Mutating a nanobody against an Nlp family transcriptional regulator

The target is an Nlp family transcriptional regulator from Magnetovibrionaceae.

Target sequence: MAKQKDTHWWDVKAALGKKGISLSEVALRHGVSTAAIAKIKRVPNARLQSAIAEVLGAAPQDIWPSRYYVSSGRPVRPSTWLRKNNRTMRRAHVKKSEAA

Starting nanobody, numbered sequentially along the chain: QVQLVESGGSLVQPGGSLRLSCAASGRTSSIYIMGWFRQAPGKEREFVAAINWSSGSTNYADSAKGRFTLSRDNTKNTVYLQMNSLKPDDTAVYYCAALTINILANDEDLYDYWGQGTQVTVSS

Computed backbone of the complex, before any changes:
């Protein structure tokens, strides 16, 4: 069985948009800042991932499979996940500093 | 762009079984999720089951768990809903739906394409 890739952040936002619900609205419902929920794009947060998934009627493991252990369904610790995935993001970092 | 055609709906007795089919055509490469919804007379349409086209992962409504099985045939662009232990409460028009975003979702608002439906009647 092929391992499913994480849903692209823009597709997550598009799905929320189809329901007429913004990231700010999810943030408000859960007592966090908009910046905190936007950080999910780059940094795992199991609580906020579950909040988004609930709105979409999906399991967070189906949206971000890389952020959960397959066998237990438990969230991968953010530090562990960042270590494994942050290396591929370092090349794109140069482009972002130019776009400022 | 995508057409969905359901088939297999019929009249069955309580406790019986039925297999629904949904064939997709057109730009099927855009499909990530295939789902089934149903609408009984006088009720709102409700989620039944969905399957991720590539991974085979499934999402079932509580009312379907243990009785219904969703499967796919990638070579025929077709999904099947095997319904066992049917009850009068399962009487509904069953709709196939397709989602072009990779989220295995139970919310009908996310689904982009819909079939015309197939009638399932479970008579007591």
């Amino acid at each position: 069985m092929a391992k499913q890739k994480d849903t692209h952040w823009w597709d997550v936002k598009a799905a929320l948009g189809k329901k007429g619900i913004s990231l700010s609205e999810v943030a408000l419902r859960h007592g966090v800042s908009t910046a905190a929920i936007a950080k999910i794009k780059r940094v795992p947060n199991a609580r906020l991932q579950s909040a988004i998934a609930e709105v979409l009627g999906a399991a967070p493991q189906d949206i971000w499979p890389s952020r959960y252990y397959v066998s237990s369904g438990r969230p991968v610790r953010p530090s562990t996940w960042l270590r494994k995935n942050n290396r591929t993001m370092r090349r794109a970092h140069v482009k972002k500093s130019e776009a400022a | 762009q995508v057409q969905l055609v359901e088939s297999g709906g019929s009249l069955v007795q309580p406790g019986g079984s039925l297999r629904l089919s949904c064939a997709a055509s057109g730009r099927t490469s855009s499909i990530y999720i295939m789902g089934w919804f149903r609408q009984a007379p006088g009720k709102e349409r409700e989620f039944v089951a969905a399957i991720n086209w590539s991974s085979g992962s499934t999402n079932y409504a509580d009312s379907a768990k243990g009785r219904f099985t969703l499967s796919r045939d990638n070579t025929k662009n077709t999904v099947y809903l095997q319904m066992n232990s049917l009850k009068p409460d399962d009487t509904a028009v069953y709709y196939c739906a397709a989602l072009t975003i990779n989220i295995l979702a139970n919310d009908e608002d996310l689904y982009d394409y819909w079939g015309q439906g197939t009638q399932v009647t479970v008579s007591s």

Every structure here, and every judgment about binding, comes from computational prediction rather than measurement.

The first trial is L104M, in the nanobody's CDR3, where Leu104 rests against the target's Asp62. The mutation is predicted to weaken binding. Methionine reaches the same aspartate, so the contacts offer no clear explanation, though its more flexible chain may cost more to hold in place. The starting design remains the incumbent.

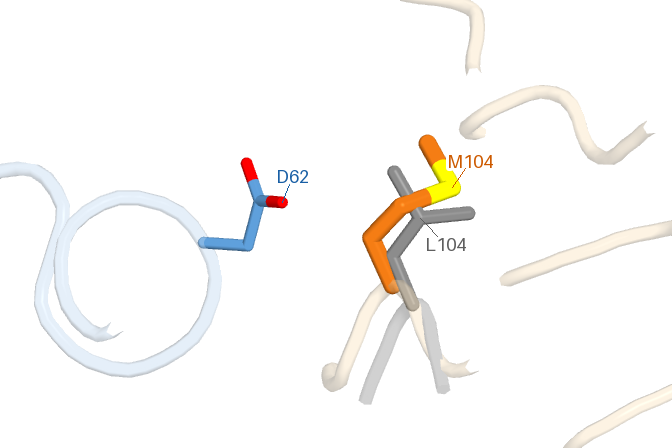
L104M beside target Asp62, with the old side chain in gray, the new one in orange and target residues in blue. Each close-up shows one of several predicted models, with close polar atoms joined by dashes; some don't hold up in repeat predictions, and the text doesn't count them.

Trial 2, D112N, takes the charge off CDR3's Asp112, which forms a salt bridge with the target's Lys18. The calculation strongly disfavors it, and the nanobody can no longer be placed on the target with confidence. Asparagine is almost the same size as aspartate, so the lost charge is the likely cause.

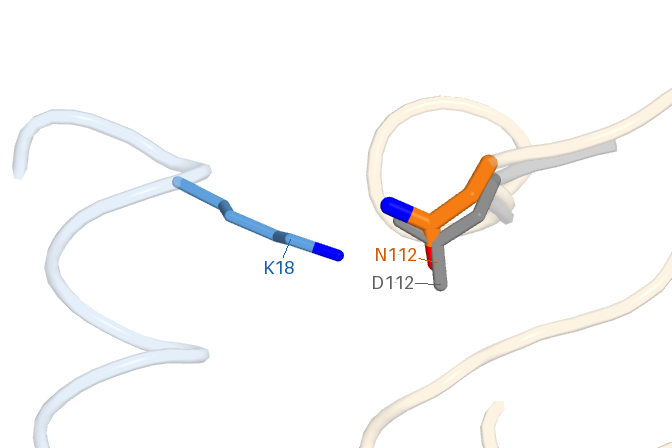
D112N shown with Lys18 of the target.

In trial 3, I103Q puts a polar amide in place of Ile103, a CDR3 residue lying against the target's Thr7 and Ile63. This is predicted to destabilize the complex severely, leaving no reliable binding geometry. The site probably needs isoleucine's compact, nonpolar shape, and an amide would shed water there with little in return.

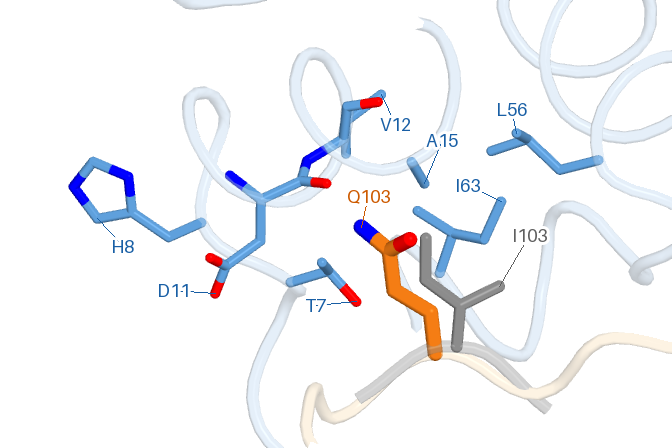
I103Q laid onto the earlier design's pose, among target residues including Thr7, Val12, Leu56 and Ile63.

Next comes N102L. The nanobody's Asn102 hydrogen bonds to the target's Thr7 through its backbone. The mutation is predicted to be harmless, with no real gain either. Leucine keeps the bond, as one would expect of a main-chain interaction, and the amide side chain appears dispensable. The incumbent keeps Asn102.

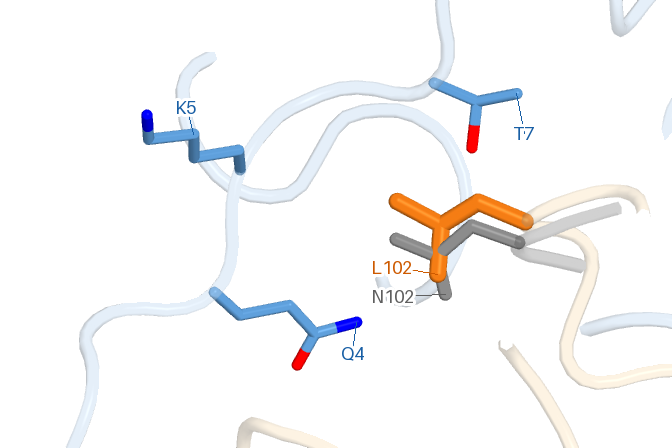
N102L near target Gln4, Lys5 and Thr7.

Trial 5 is D107W, at a CDR3 aspartate that both leans on the target's Lys19 and pairs with its charge. The variant comes out far behind in the prediction, and its position on the target becomes uncertain. Tryptophan removes the salt bridge and adds a large ring, and this trial cannot separate the two effects.

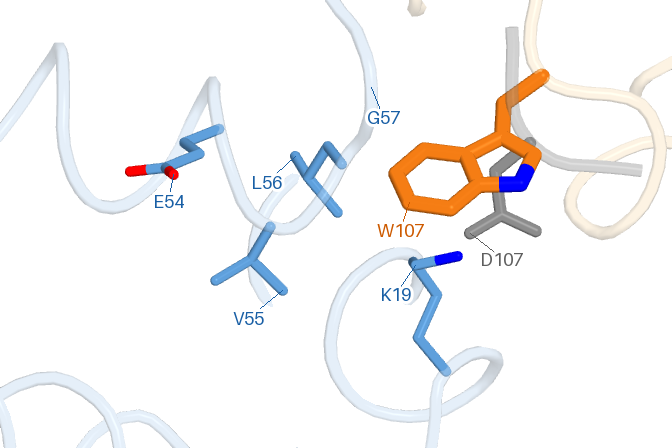
D107W with target Lys19 and the stretch from Glu54 to Gly57.

Trial 6 returns to the nanobody's Asp112, the partner of target Lys18, with D112H. It is predicted to be very harmful. No trustworthy arrangement of the complex emerges. Histidine, like asparagine, offers the lysine no negative charge, which supports the idea that this ion pair anchors the loop.

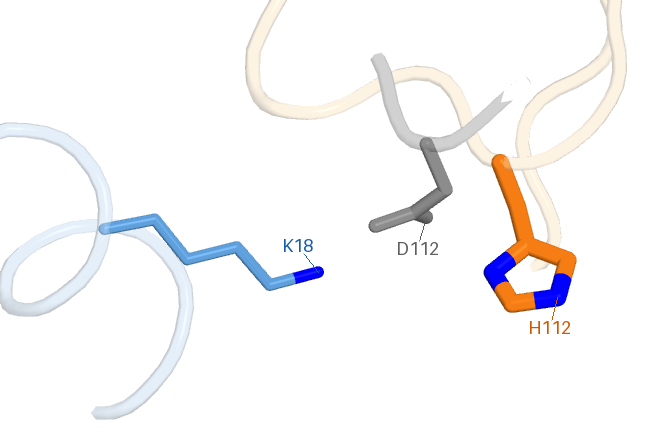
D112H alongside target Lys18.

In trial 7, N102E places an acid at the CDR3 position whose backbone bonds to the target's Thr7. This is predicted to strengthen binding. Glu102 keeps that bond and shows no new direct contact, so the contacts do not account for the gain. Longer-range attraction to this basic target, perhaps to nearby Lys5, is possible and would fit the indifference to leucine. The N102E variant becomes the incumbent.

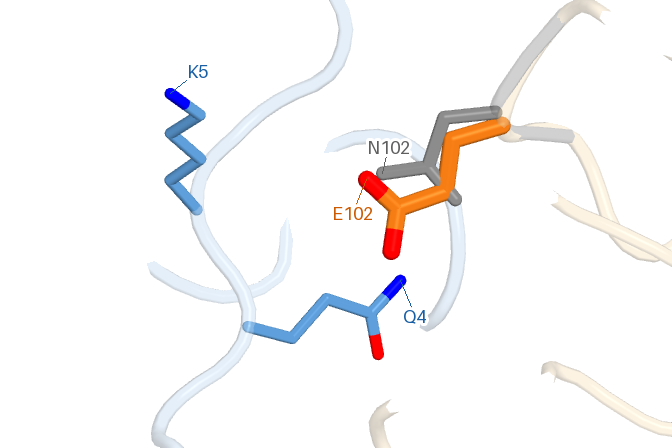
N102E near Gln4 and Lys5 of the target.

Trial 8 adds D112E to that design, keeping the charge that pairs with the target's Lys18 but lengthening the side chain by one methylene. Binding is predicted to weaken sharply. Glu112 holds no consistent contact with the target, and the nanobody's Leu110 loses its contact with target Leu56. Taken with the asparagine and histidine results, this suggests that position 112 needs both the charge and the short reach of aspartate.

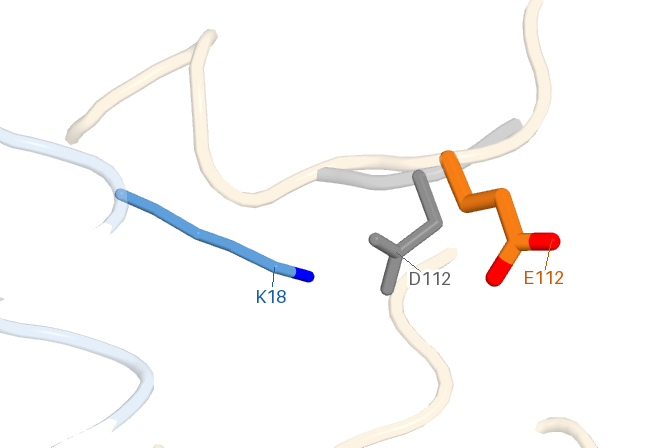
D112E shown with target Lys18.

For trial 9 the mutation is I101Y. In the incumbent, Ile101 of CDR3 sits against Asp11, Ala14 and Lys18 on a target helix. The calculation disfavors tyrosine by a wide margin and cannot settle on how the nanobody docks. A long, rigid ring is probably more than the space against this helix can take.

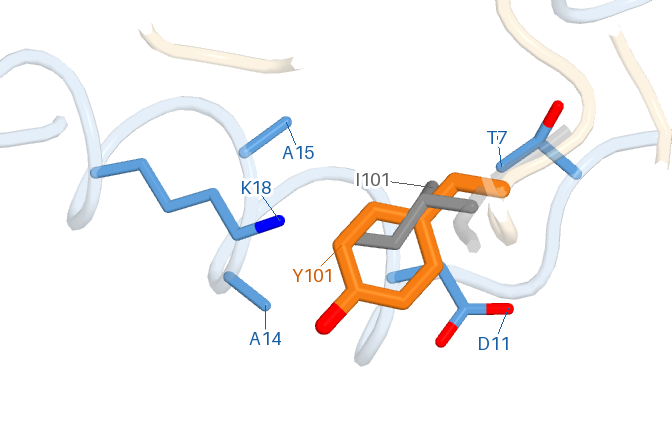
I101Y beside target Thr7, Asp11, Ala14, Ala15 and Lys18.

Trial 10, A105Q, enlarges a CDR3 alanine that only grazes the target's Leu56, Gly57 and Ala58. The complex is predicted to be greatly destabilized, with no dependable placement of the nanobody. Alanine's light contact evidently need not mean ample room, and glutamine may be too long to fit so close to the target's backbone.

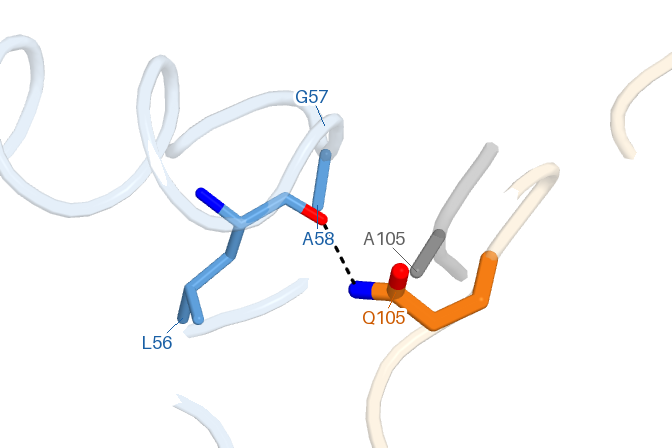
A105Q facing target Leu56, Gly57 and Ala58.

I103H is trial 11. The nanobody's Ile103 now lies against target Leu56 as well as Thr7 and Ile63. Histidine comes out far behind the incumbent in the prediction, and the binding mode is left unresolved. A flat, polar ring presumably suits this largely hydrophobic patch no better than glutamine does.

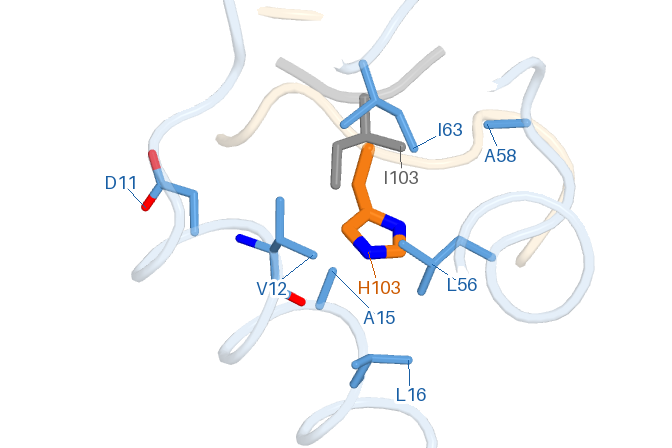
I103H laid onto the earlier design's pose, among target residues including Val12, Ala15, Leu56 and Ile63.

Trial 12, I103L, swaps the same isoleucine, with its contacts to target Thr7, Leu56 and Ile63, for an isomer. The mutation is predicted to be very harmful. Leu103 still touches Leu56 and Ile63, though not Thr7, a small difference that hardly explains so large a drop. Hydrophobicity alone is apparently insufficient, and isoleucine's branch at the beta carbon may matter for fit or for the shape of the loop.

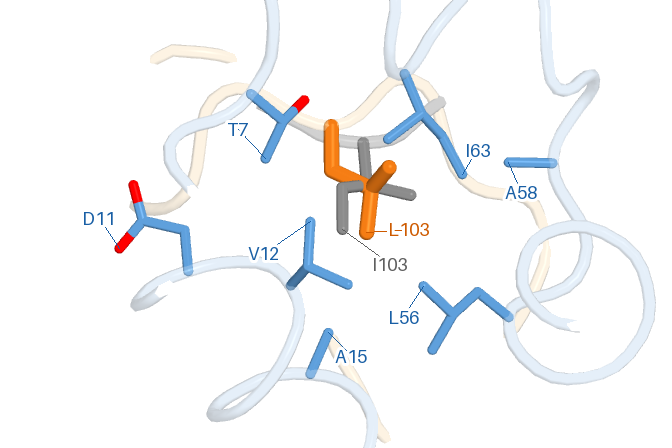
I103L amid target residues including Thr7, Val12, Leu56 and Ile63.

In trial 13, A105T replaces the CDR3 alanine that brushes the target's Leu56, Gly57 and Ala58. The calculation favors it. Thr105 hydrogen bonds to the backbone of Leu56 and Gly57, while the neighboring Asn106 of the nanobody gives up its side-chain bond to the Gly57 backbone. The exchange seems worthwhile, probably because threonine presents a hydroxyl at short range without the length of glutamine. The incumbent now carries N102E and A105T.

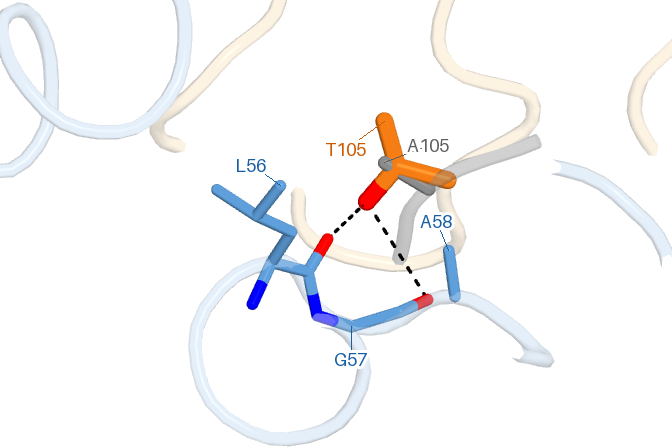
A105T beside Leu56, Gly57 and Ala58 of the target.

Trial 14 moves to CDR2 with S57T, where the nanobody's Ser57 hydrogen bonds to the target's Gln4. Predicted binding is essentially unchanged. Thr57 loses that bond and makes only glancing contact with target Asp62, which suggests that this peripheral interaction contributes little. The incumbent keeps its serine.

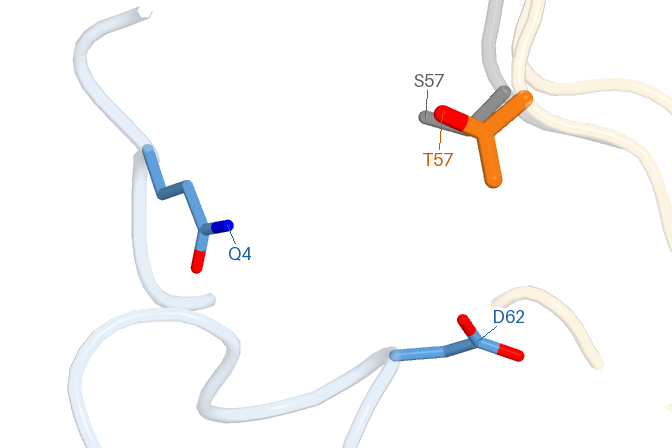
S57T shown with target Gln4 and Asp62.

Trial 15 is I101F, at a nanobody isoleucine that in the current incumbent contacts target Asp11, Ala14 and Ala15. Phenylalanine is predicted to destabilize the complex. It lies against Ala14 and Lys18 and no longer meets Asp11 or Ala15. As with tyrosine, the likely difficulty is an aromatic ring that cannot settle into the spot an aliphatic side chain fills.

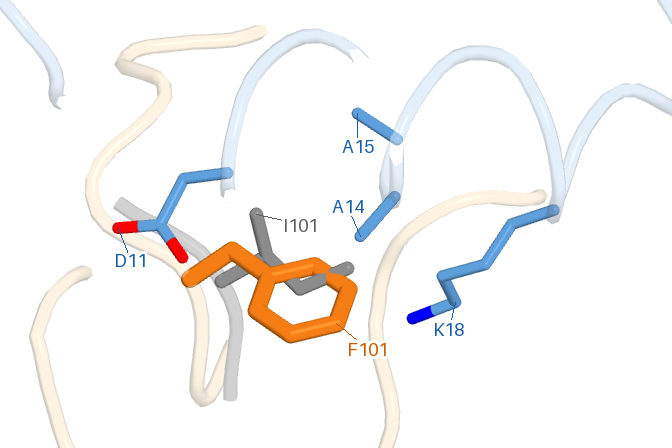
I101F against target Asp11, Ala14, Ala15 and Lys18.

In trial 16, L110W replaces a CDR3 leucine that nestles among the target's Ala15, Lys18, Lys19 and Leu56 and bonds to Lys18 through its backbone. The calculation heavily disfavors the change and yields no convincing model of the complex. Leucine already appears to fill this space, so an indole would probably push the loop away from the helix.

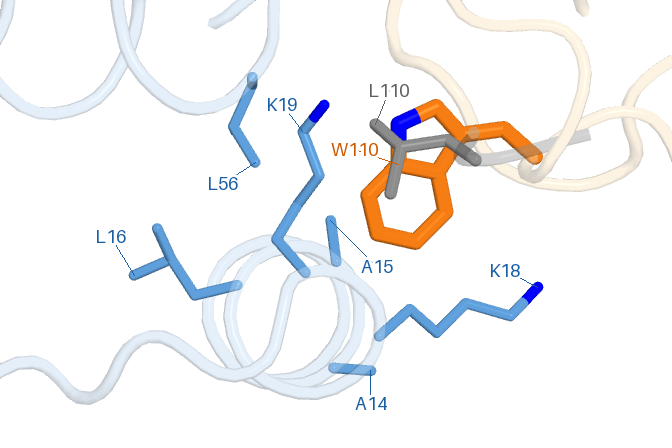
L110W among target residues including Ala15, Lys18, Lys19 and Leu56.

Trial 17, I101L, moves the branch point of the nanobody side chain resting on target Asp11, Ala14 and Ala15. This is predicted to be helpful. Leu101 touches the same residues, but the nanobody's Glu102 gains a backbone hydrogen bond to Asp11, and its Ile103 loses contact with Thr7. Leucine may let the loop seat a little differently against the helix while avoiding the bulk of the aromatic rings. The mutation joins the incumbent.

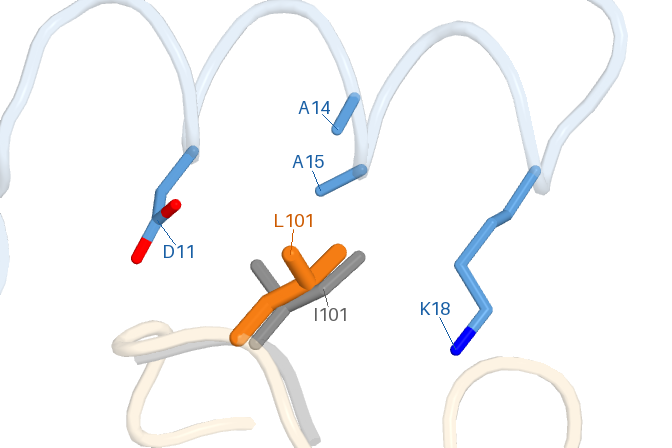
I101L against Asp11, Ala14, Ala15 and Lys18 of the target.

The best design overall therefore carries I101L, N102E and A105T. It comes out far ahead of the starting nanobody in the prediction, and its interface is modelled with confidence.

Final sequence: QVQLVESGGSLVQPGGSLRLSCAASGRTSSIYIMGWFRQAPGKEREFVAAINWSSGSTNYADSAKGRFTLSRDNTKNTVYLQMNSLKPDDTAVYYCAALTLEILTNDEDLYDYWGQGTQVTVSS

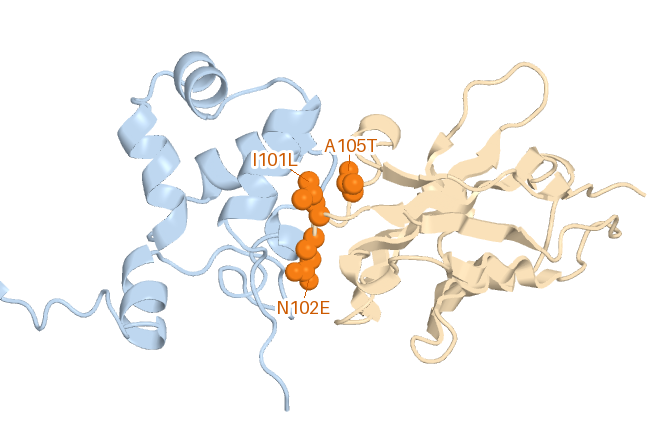
The whole final complex, with the target in pale blue, the nanobody in pale orange and the side chains that differ from the start as orange spheres.

The predictions favor a binder that grips this target through CDR3, with closely fitted aliphatic side chains flanked by acids. At the center, binder Ile103 lies on target Val12, Ala15 and Leu56, and binder Leu110 on Ala15, Lys18, Lys19 and Leu56. Leucine is the preferred residue at 101, against the target helix, and does better than methionine at 104, beside target Asp62. Aspartates at binder positions 107 and 112 pair with target Lys19 and Lys18 respectively, and at 112 even glutamate is no substitute.

The target's backbone around Leu56 and Gly57 favors a short hydrogen-bonding side chain, threonine, at binder position 105, with Asn106 adding a main-chain bond to Gly57. Position 102 binds target Thr7 and Asp11 through its backbone and tolerates different side chains, with glutamate the best tried despite its closeness to the like charge of Asp11. Position 57 in CDR2 accepts serine or threonine about equally. The calculations argue against aromatic rings at 101, 107 and 110, a long side chain like glutamine at 105, and trading Ile103 or Asp112 even for their closest chemical relatives.